Nanobody variants against an aspartyl protease from Pedobacter

Target sequence: MRPISIPLILISLQDDGFHLLVEIVVFGQKLFAVVDTGASRSVFDKTFVKEHLKELEHSEETQATTLFSTSSTLQAIIPTIKIGSLVLKDYETVALDLETVNQAYENLGHPPIIGILGSDLLLKYQAVINYKKMKLYLYR

Starting nanobody, numbered sequentially along the chain: QLQLVESGGGLVQAGGSMRLSCAASGSISGYAVGWHRQAPGKQRELVAAILADATNYDDSVKGRFTISRDNTKNTVYLQMNSLKVEDTAVYYCARSGSPLGPIGYWGQGTQVTVSS

Structure prediction before any mutation:
């Protein structure tokens, strides 16, 4: 079966290593997400999600402790996410504050991200990260 | 397994200064690192974090606390000035488990006690 092929963008954090970005389409906008194989869950930026949904579901039962905040997470359903030709409908996700990450990226001249693609999504679509070709492959 | 060891805590008078250090047994380069604190009867809460050159501070410590790191020594610092009694807590060093993921490693904590 032929995989969905998406370009990876390597960004340098100078002495802090490298991160991998992919372009996705959410709410009709071409935006960036980080591919993070060490993240258990895929997440989206809390401010971004709140700005684009009229009705927002959140649970104060779950408090996420990150190095960026101890804040409530929000549960949301994103109508459509496109990753190359892959289309995800009614995608259930968790939203967190990504402001500090985006400040770091901005300081280094990199585009902001609206999400992190974690191992839940990467495993479901049998992801292959090809550093030689700088491509992410996803299999339906 | 990465180990984080805090030092520098203790007793200090209000208005005083203290510097906490956190030595990591492995690389902190490329990861978010920072400090949380837990006062008696309260939840553990963010104090300061750093990723590359970006810093984030809780509003209660802005202008008084400064986070920094030395990647060549795998060490994170928290300079605490103008200490208040309400800064009394156990301070924990933390590193993210993946570059942008949740906290993966905690230190054992060091007690900071600010007396009036």
């Amino acid at each position: 079966m032929r995989p969905i092929s998406i370009p990876l963008i390597l960004i340098s954090l100078q002495d802090d290593g490298f991160h991998l970005l992919v372009e996705i389409v959410v709410f009709g906008q071409k935006l960036f997400a980080v591919v993070d194989t060490g993240a258990s869950r895929s997440v989206f930026d809390k401010t971004f999600v709140k700005e684009h949904l009229k009705e927002l579901e959140h649970s104060e039962e779950t408090q996420a402790t990150t190095l960026f905040s101890t804040s409530s997470t929000l549960q949301a359903i994103i109508p459509t996410i496109k990753i190359g030709s892959l289309v995800l409908k009614d995608y259930e996700t968790v939203a967190l504050d990504l402001e500090t990450v985006n400040q770091a990226y901005e300081n280094l001249g990199h585009p902001p991200i609206i999400g992190i693609l974690g191992s839940d999504l990467l495993l479901k679509y049998q992801a292959v990260i090809n550093y030689k070709k700088m491509k992410l492959y996803l299999y339906r | 397994q990465l180990q984080l060891v805090e030092s520098g805590g203790g007793l200090v008078q209000a208005g005083g200064s203290m510097r906490l250090s956190c030595a990591a047994s492995g690389s902190i380069s490329g990861y978010a690192v920072g400090w949380h604190r837990q006062a008696p009867g309260k939840q553990r809460e963010l104090v300061a974090a750093i990723l590359a050159d970006a810093t984030n501070y809780d509003d209660s410590v802005k202008g008084r606390f400064t986070i920094s790191r030395d990647n060549t020594k795998n060490t994170v610092y928290l300079q605490m000035n103008s200490l208040k009694v309400e800064d009394t807590a156990v301070y924990y060093c933390a590193r993210s488990g993946s570059p942008l993921g949740p906290i993966g490693y905690w230190g054992q904590g060091t007690q900071v006690t600010v007396s009036s």

All structures, and all effects on binding, were computed rather than measured.

1. The first variant carried P102D in CDR3, where the proline had made no lasting contact with the target. The swap was expected to enhance affinity greatly over the starting design. Asp102 formed a main-chain hydrogen bond with the backbone of target Gly38 and bonded to both the backbone and side chain of target Ser40. Unlike proline, aspartate offers a backbone NH and a carboxylate, which probably suited this polar loop well enough to outweigh the backbone bonds that binder Gly30 and Ala52 lost with target Asp16. This variant became the template, the design on which further swaps were made and judged.

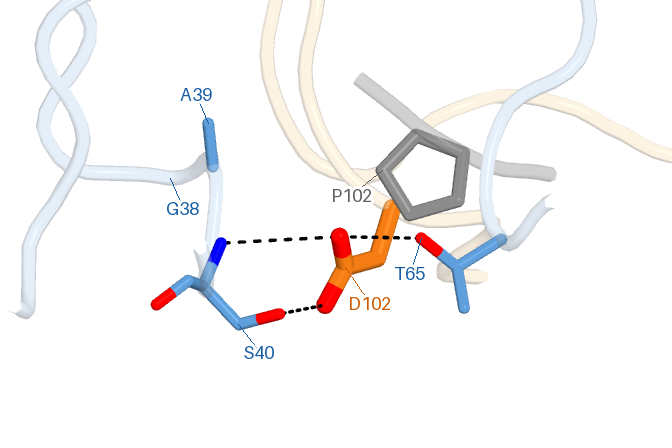
P102D beside target Gly38, Ala39, Ser40 and Thr65, with the old side chain in gray, the new one in orange and target residues in blue. Here and below, any dashes link polar atoms that lie close in one sampled model; only those that persist from model to model count as bonds in the text.

2. Y57H replaced a CDR2 tyrosine that only grazed target Thr70. Histidine was expected to enhance affinity, and it joined the template. It made no closer contact than tyrosine had, but binder Ser29 gained a hydrogen bond to target Asp16, the backbone of binder Gly30 bonded to target His19 in place of Asp16, and binder Leu51 settled against target Leu13. Any benefit was presumably indirect, since the contacts at position 57 did not explain it.

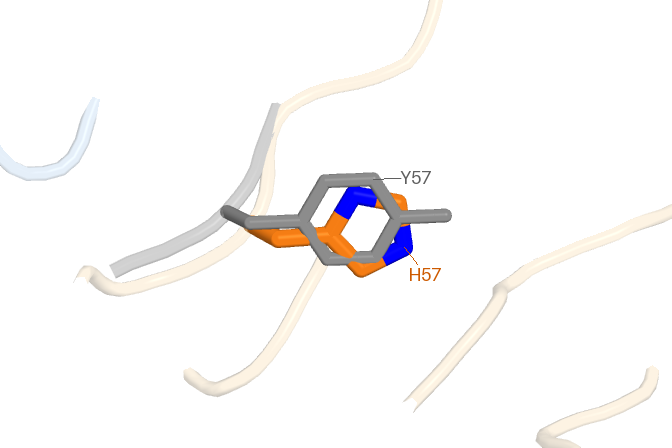
Y57H, with no target residue near enough to be drawn.

3. Next door in CDR2, D58R reversed the charge of an aspartate that also brushed target Thr70. Predicted affinity stayed about the same, and the template kept Asp58. Arginine remained just as peripheral, while binder Ser29 lost its bond to target Asp16. Charge appeared to matter little at this edge of the interface.

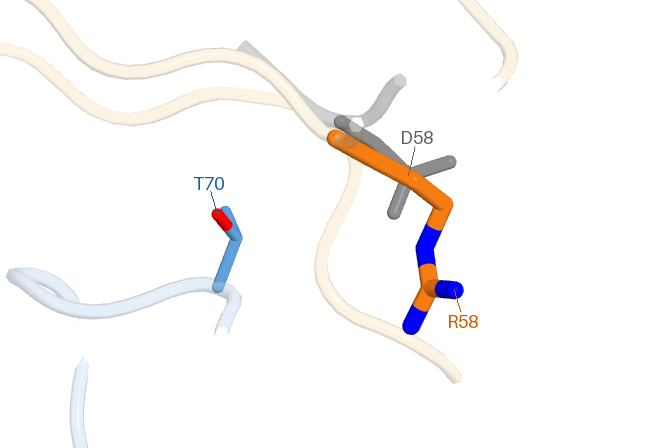
D58R near target Thr70.

4. L100I altered a CDR3 leucine that lay against target His19, Val34, Phe68, Val101 and Ile116, with its backbone hydrogen-bonded to target Asp36. This swap was expected to reduce affinity sharply and was set aside. Isoleucine kept the aliphatic partners and the backbone bond but lost His19 and Phe68, and binder Gly30 also let go of target His19. The two side chains are equal in size and similarly hydrophobic, so the pocket probably selected for shape, with isoleucine branching too near the backbone to fill it.

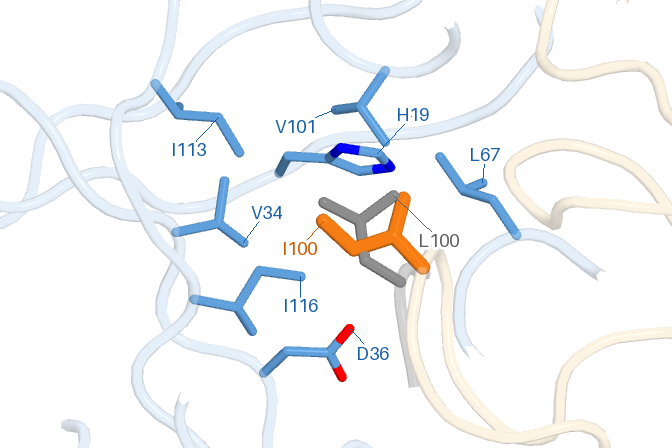
L100I among target His19, Val34, Asp36, Val101 and Ile116.

5. In CDR1, G30F put an aromatic ring on a glycine whose backbone had bonded to target His19. A large reduction in affinity was predicted, so the template retained glycine. Phe30 rested on target Asp15, Asp16 and Gly17, but the His19 bond disappeared, as did the contacts of binder Ser29 with target Asp16 and binder Leu51 with target Leu13. A bulky, nonpolar ring was likely a poor partner for this acidic loop and may have displaced its neighbors.

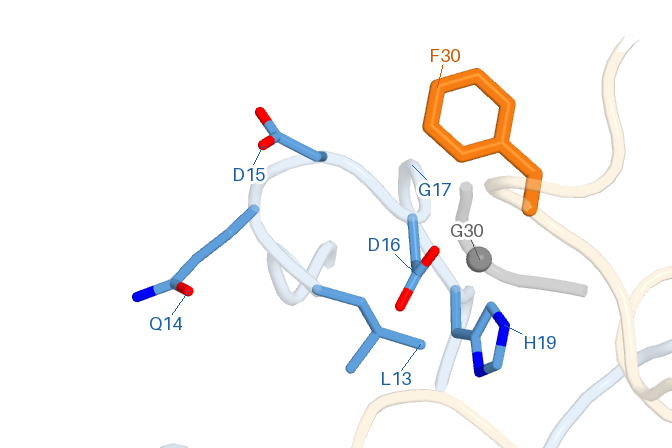
G30F beside target Leu13, Gln14, Asp15, Asp16, Gly17 and His19.

6. P99L exchanged the CDR3 proline that leaned on target His19. Leucine was expected to reduce affinity and was not kept. It still met His19 and added a backbone bond to target Asp36. Further along the loop, however, binder Gly101 traded its bond to target Asp36 for one to Leu67, and binder Asp102 lost its bonds to the backbones of target Gly38 and Ser40. Proline's rigidity may have held CDR3 in a more favorable arrangement.

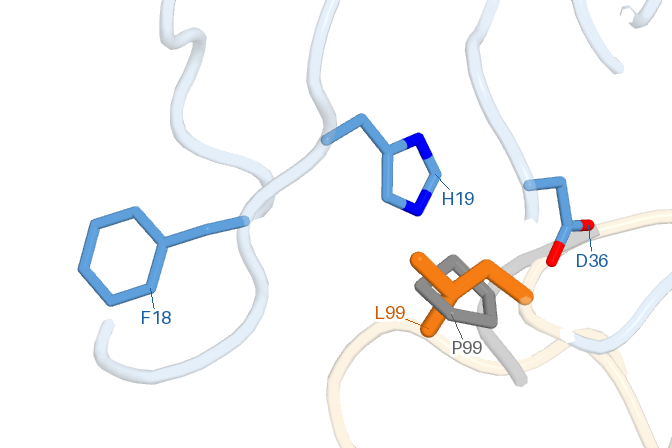
P99L with target Phe18, His19 and Asp36.

7. A32L enlarged a CDR1 alanine that touched target Leu67. The change was expected to enhance affinity and was carried into the template. Leu32 reached target Phe68 as well as Leu67. In the binder framework, His36 gained contact with target Leu67 and a bond to the backbone of target Thr66, while Leu46 met target Ser69. The longer side chain probably filled space beside the hydrophobic part of this target loop and helped seat it against the framework.

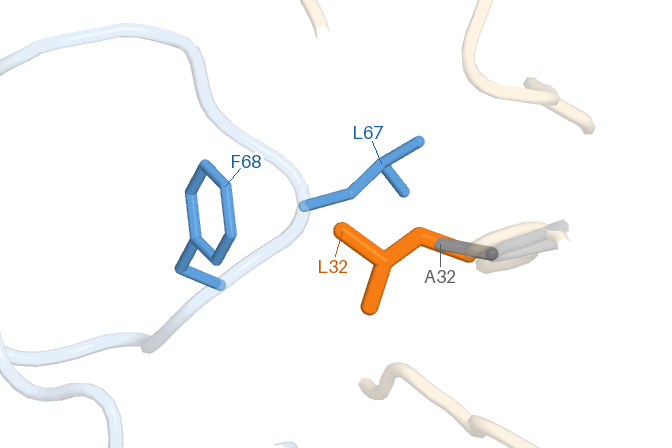
A32L next to target Leu67 and Phe68.

8. L100Y placed tyrosine at the CDR3 position where leucine had contacted target His19, Val34, Phe68, Val101 and Ile116. Affinity was expected to fall steeply, and the template was unchanged. Tyrosine kept those contacts and added hydrogen bonds to target His19 and Tyr105, yet binder Leu51, Asp53 and Asn71 lost contacts with target Leu13, Asn107 and Gln14, respectively. Fitting a larger, polar-tipped ring into a mostly nonpolar pocket seemed to cost more than the new bonds returned.

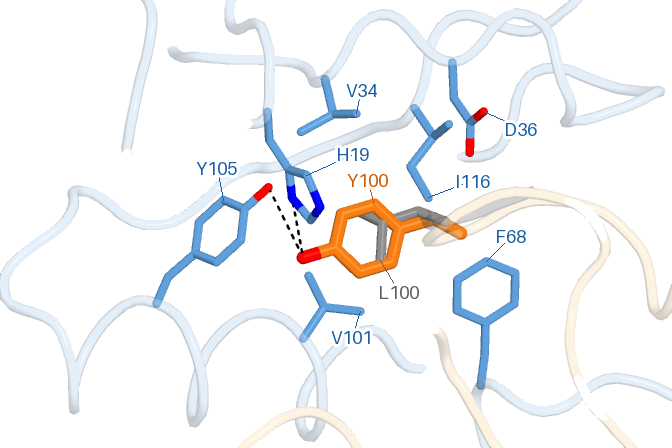
L100Y among target His19, Val34, Phe68, Val101, Tyr105 and Ile116.

9. A52Q lengthened a CDR2 alanine that had only glancing contact with target Gln14, Ala104 and Leu108. The variant was expected to bind about as well as the template, which kept alanine. Gln52 lay against target Leu13 and bonded to its backbone, while binder Ser29 lost its bond to target Asp16. The gain and loss may have canceled.

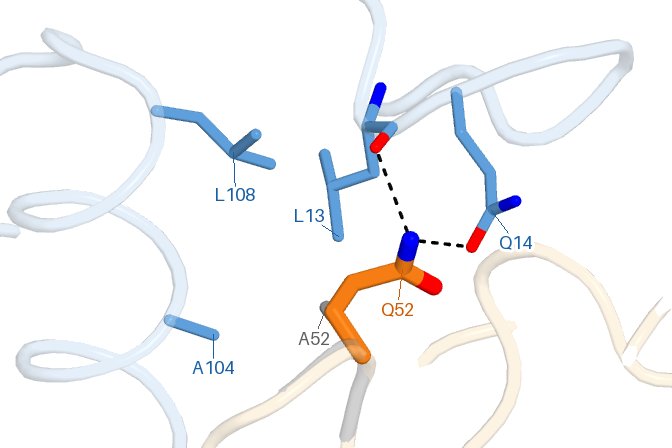
A52Q near target Leu13, Gln14, Ala104 and Leu108.

10. A52G removed the same alanine's methyl group from the fringe of target Gln14, Ala104 and Leu108. No appreciable change in affinity was predicted, and alanine stayed. Glycine made no persistent contact with the target, suggesting that the methyl had contributed little.

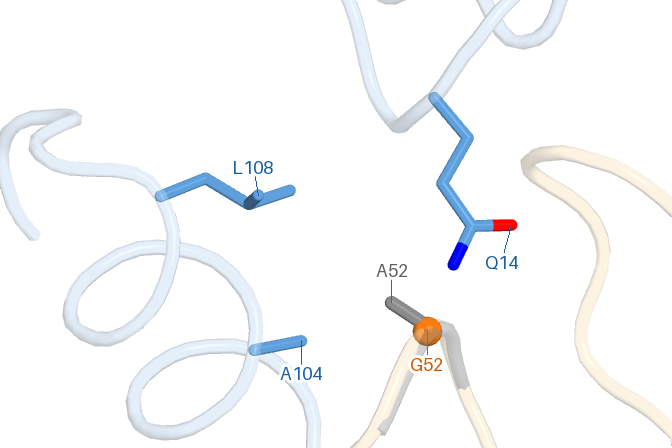
A52G with target Gln14, Ala104 and Leu108.

11. G30S added a small polar side chain to the CDR1 glycine that bonded through its backbone to target His19. The swap was expected to preserve affinity and was not adopted. Serine kept that bond and touched target Gly17, and binder Asp58 gained a bond to target Thr70. Taken with G30F, this suggested room for a small residue that left the backbone bond intact.

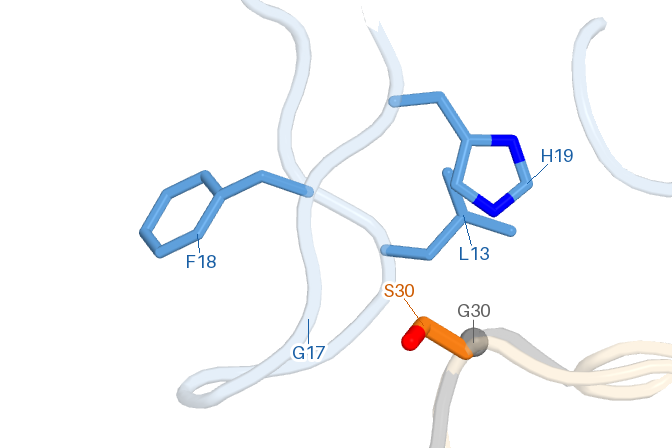
G30S beside target Leu13, Gly17, Phe18 and His19.

12. R95F replaced a CDR3 arginine that skimmed target Leu67. Phenylalanine was expected to reduce affinity, so arginine remained. The ring engaged Leu67 no better, and the only gain was between binder Leu51 and target His19. These contacts did not account for the decline.

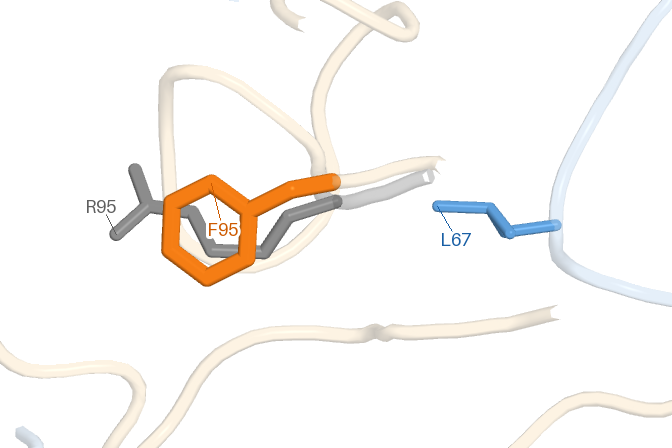
R95F near target Leu67.

13. A52V introduced a branched side chain where the CDR2 alanine sat loosely by target Gln14, Ala104 and Leu108. Expected affinity was essentially level with that of the template, which again stood. Valine nestled against target Leu13 and Leu108, but binder Ser29 lost its bond to target Asp16 and binder Asn56 its contact with target Thr100. As with glutamine, local gains appeared to be offset elsewhere.

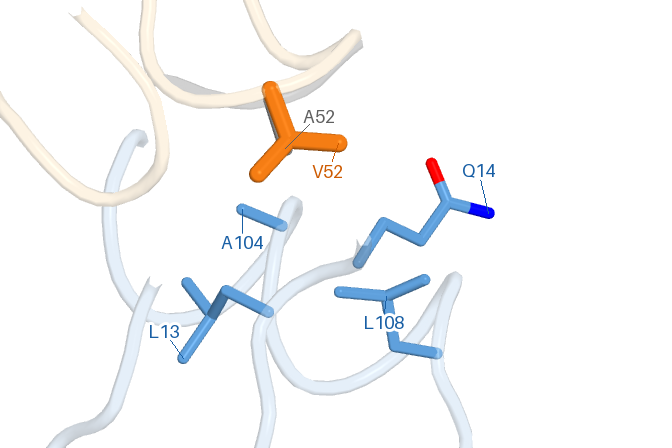
A52V among target Leu13, Gln14, Ala104 and Leu108.

14. L100F substituted phenylalanine for the CDR3 leucine enclosed by target His19, Val34, Phe68, Val101 and Ile116. This was expected to reduce affinity, and leucine was retained. The ring kept all those partners and reached target Tyr105, but binder Asp102 lost its bonds to the backbones of target Gly38 and Ser40, and binder Ala94 left target Leu67. The extra bulk probably shifted CDR3. The penalty was milder than tyrosine's, consistent with an added cost for accommodating the hydroxyl.

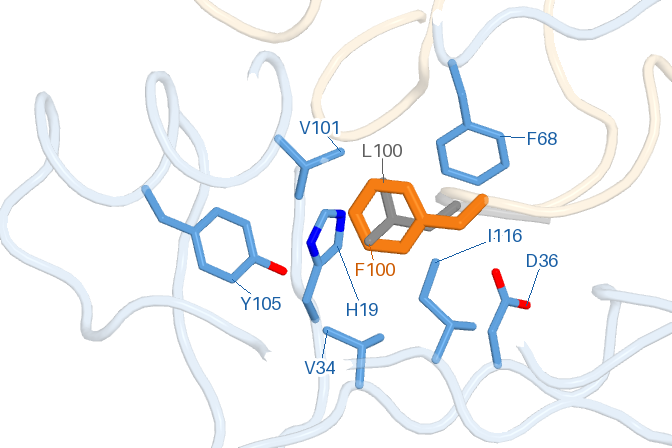
L100F surrounded by target His19, Val34, Phe68, Val101, Tyr105 and Ile116.

15. A54H changed a CDR2 alanine that sat against Thr100, Gln103 and Ala104 on a target helix. Histidine was expected to reduce affinity greatly and was rejected. It touched the same residues, and binder Asn56 gained a bond to target Thr100, but binder Leu51, Asp53 and Asn71 lost their respective contacts with target Leu13, Asn107 and Gln14. The helix probably left too little room for a ring, forcing the surrounding loops to adjust.

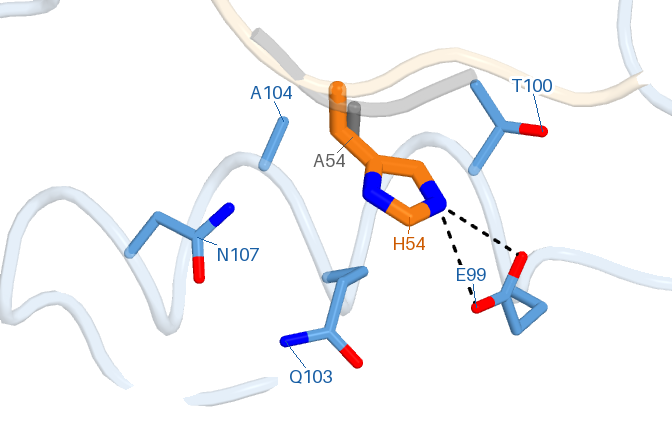
A54H against target Glu99, Thr100, Gln103, Ala104 and Asn107.

The best design combined P102D, Y57H and A32L, and its predicted affinity was far above that of the starting nanobody.

Final sequence: QLQLVESGGGLVQAGGSMRLSCAASGSISGYLVGWHRQAPGKQRELVAAILADATNHDDSVKGRFTISRDNTKNTVYLQMNSLKVEDTAVYYCARSGSPLGDIGYWGQGTQVTVSS

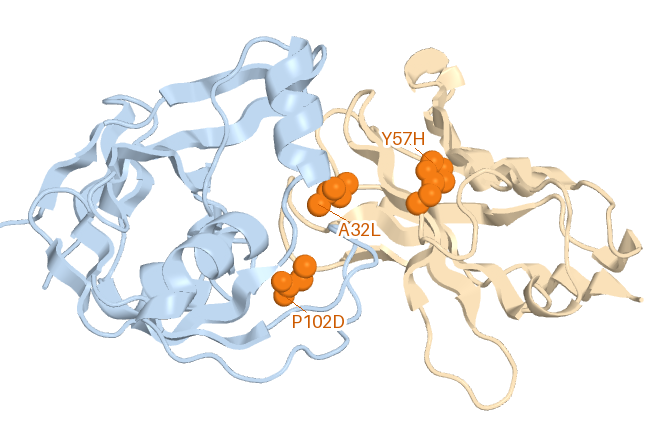
The final complex, with the target in pale blue, the binder in pale orange and the side chains that differ from the start as orange spheres.

The predictions favored a binder anchored through CDR3: leucine at 100 in the target pocket around Val34, Phe68, Val101 and Ile116, proline at 99 against target His19, and aspartate at 102 bonding to target Gly38 and Ser40. Outside CDR3, they favored leucine at binder position 32 to cover target Leu67 and Phe68, glycine or serine at 30, and compact alanine at 54 against the target helix. Binder His57 and Arg95 were preferred without a clear structural reason, while positions 52 and 58 tolerated the swaps tried. The predictions argued against isoleucine or aromatic rings at 100, bulky residues at 30 or 54, and leucine in place of Pro99. Added contacts often brought no predicted benefit when they came with losses elsewhere in the interface.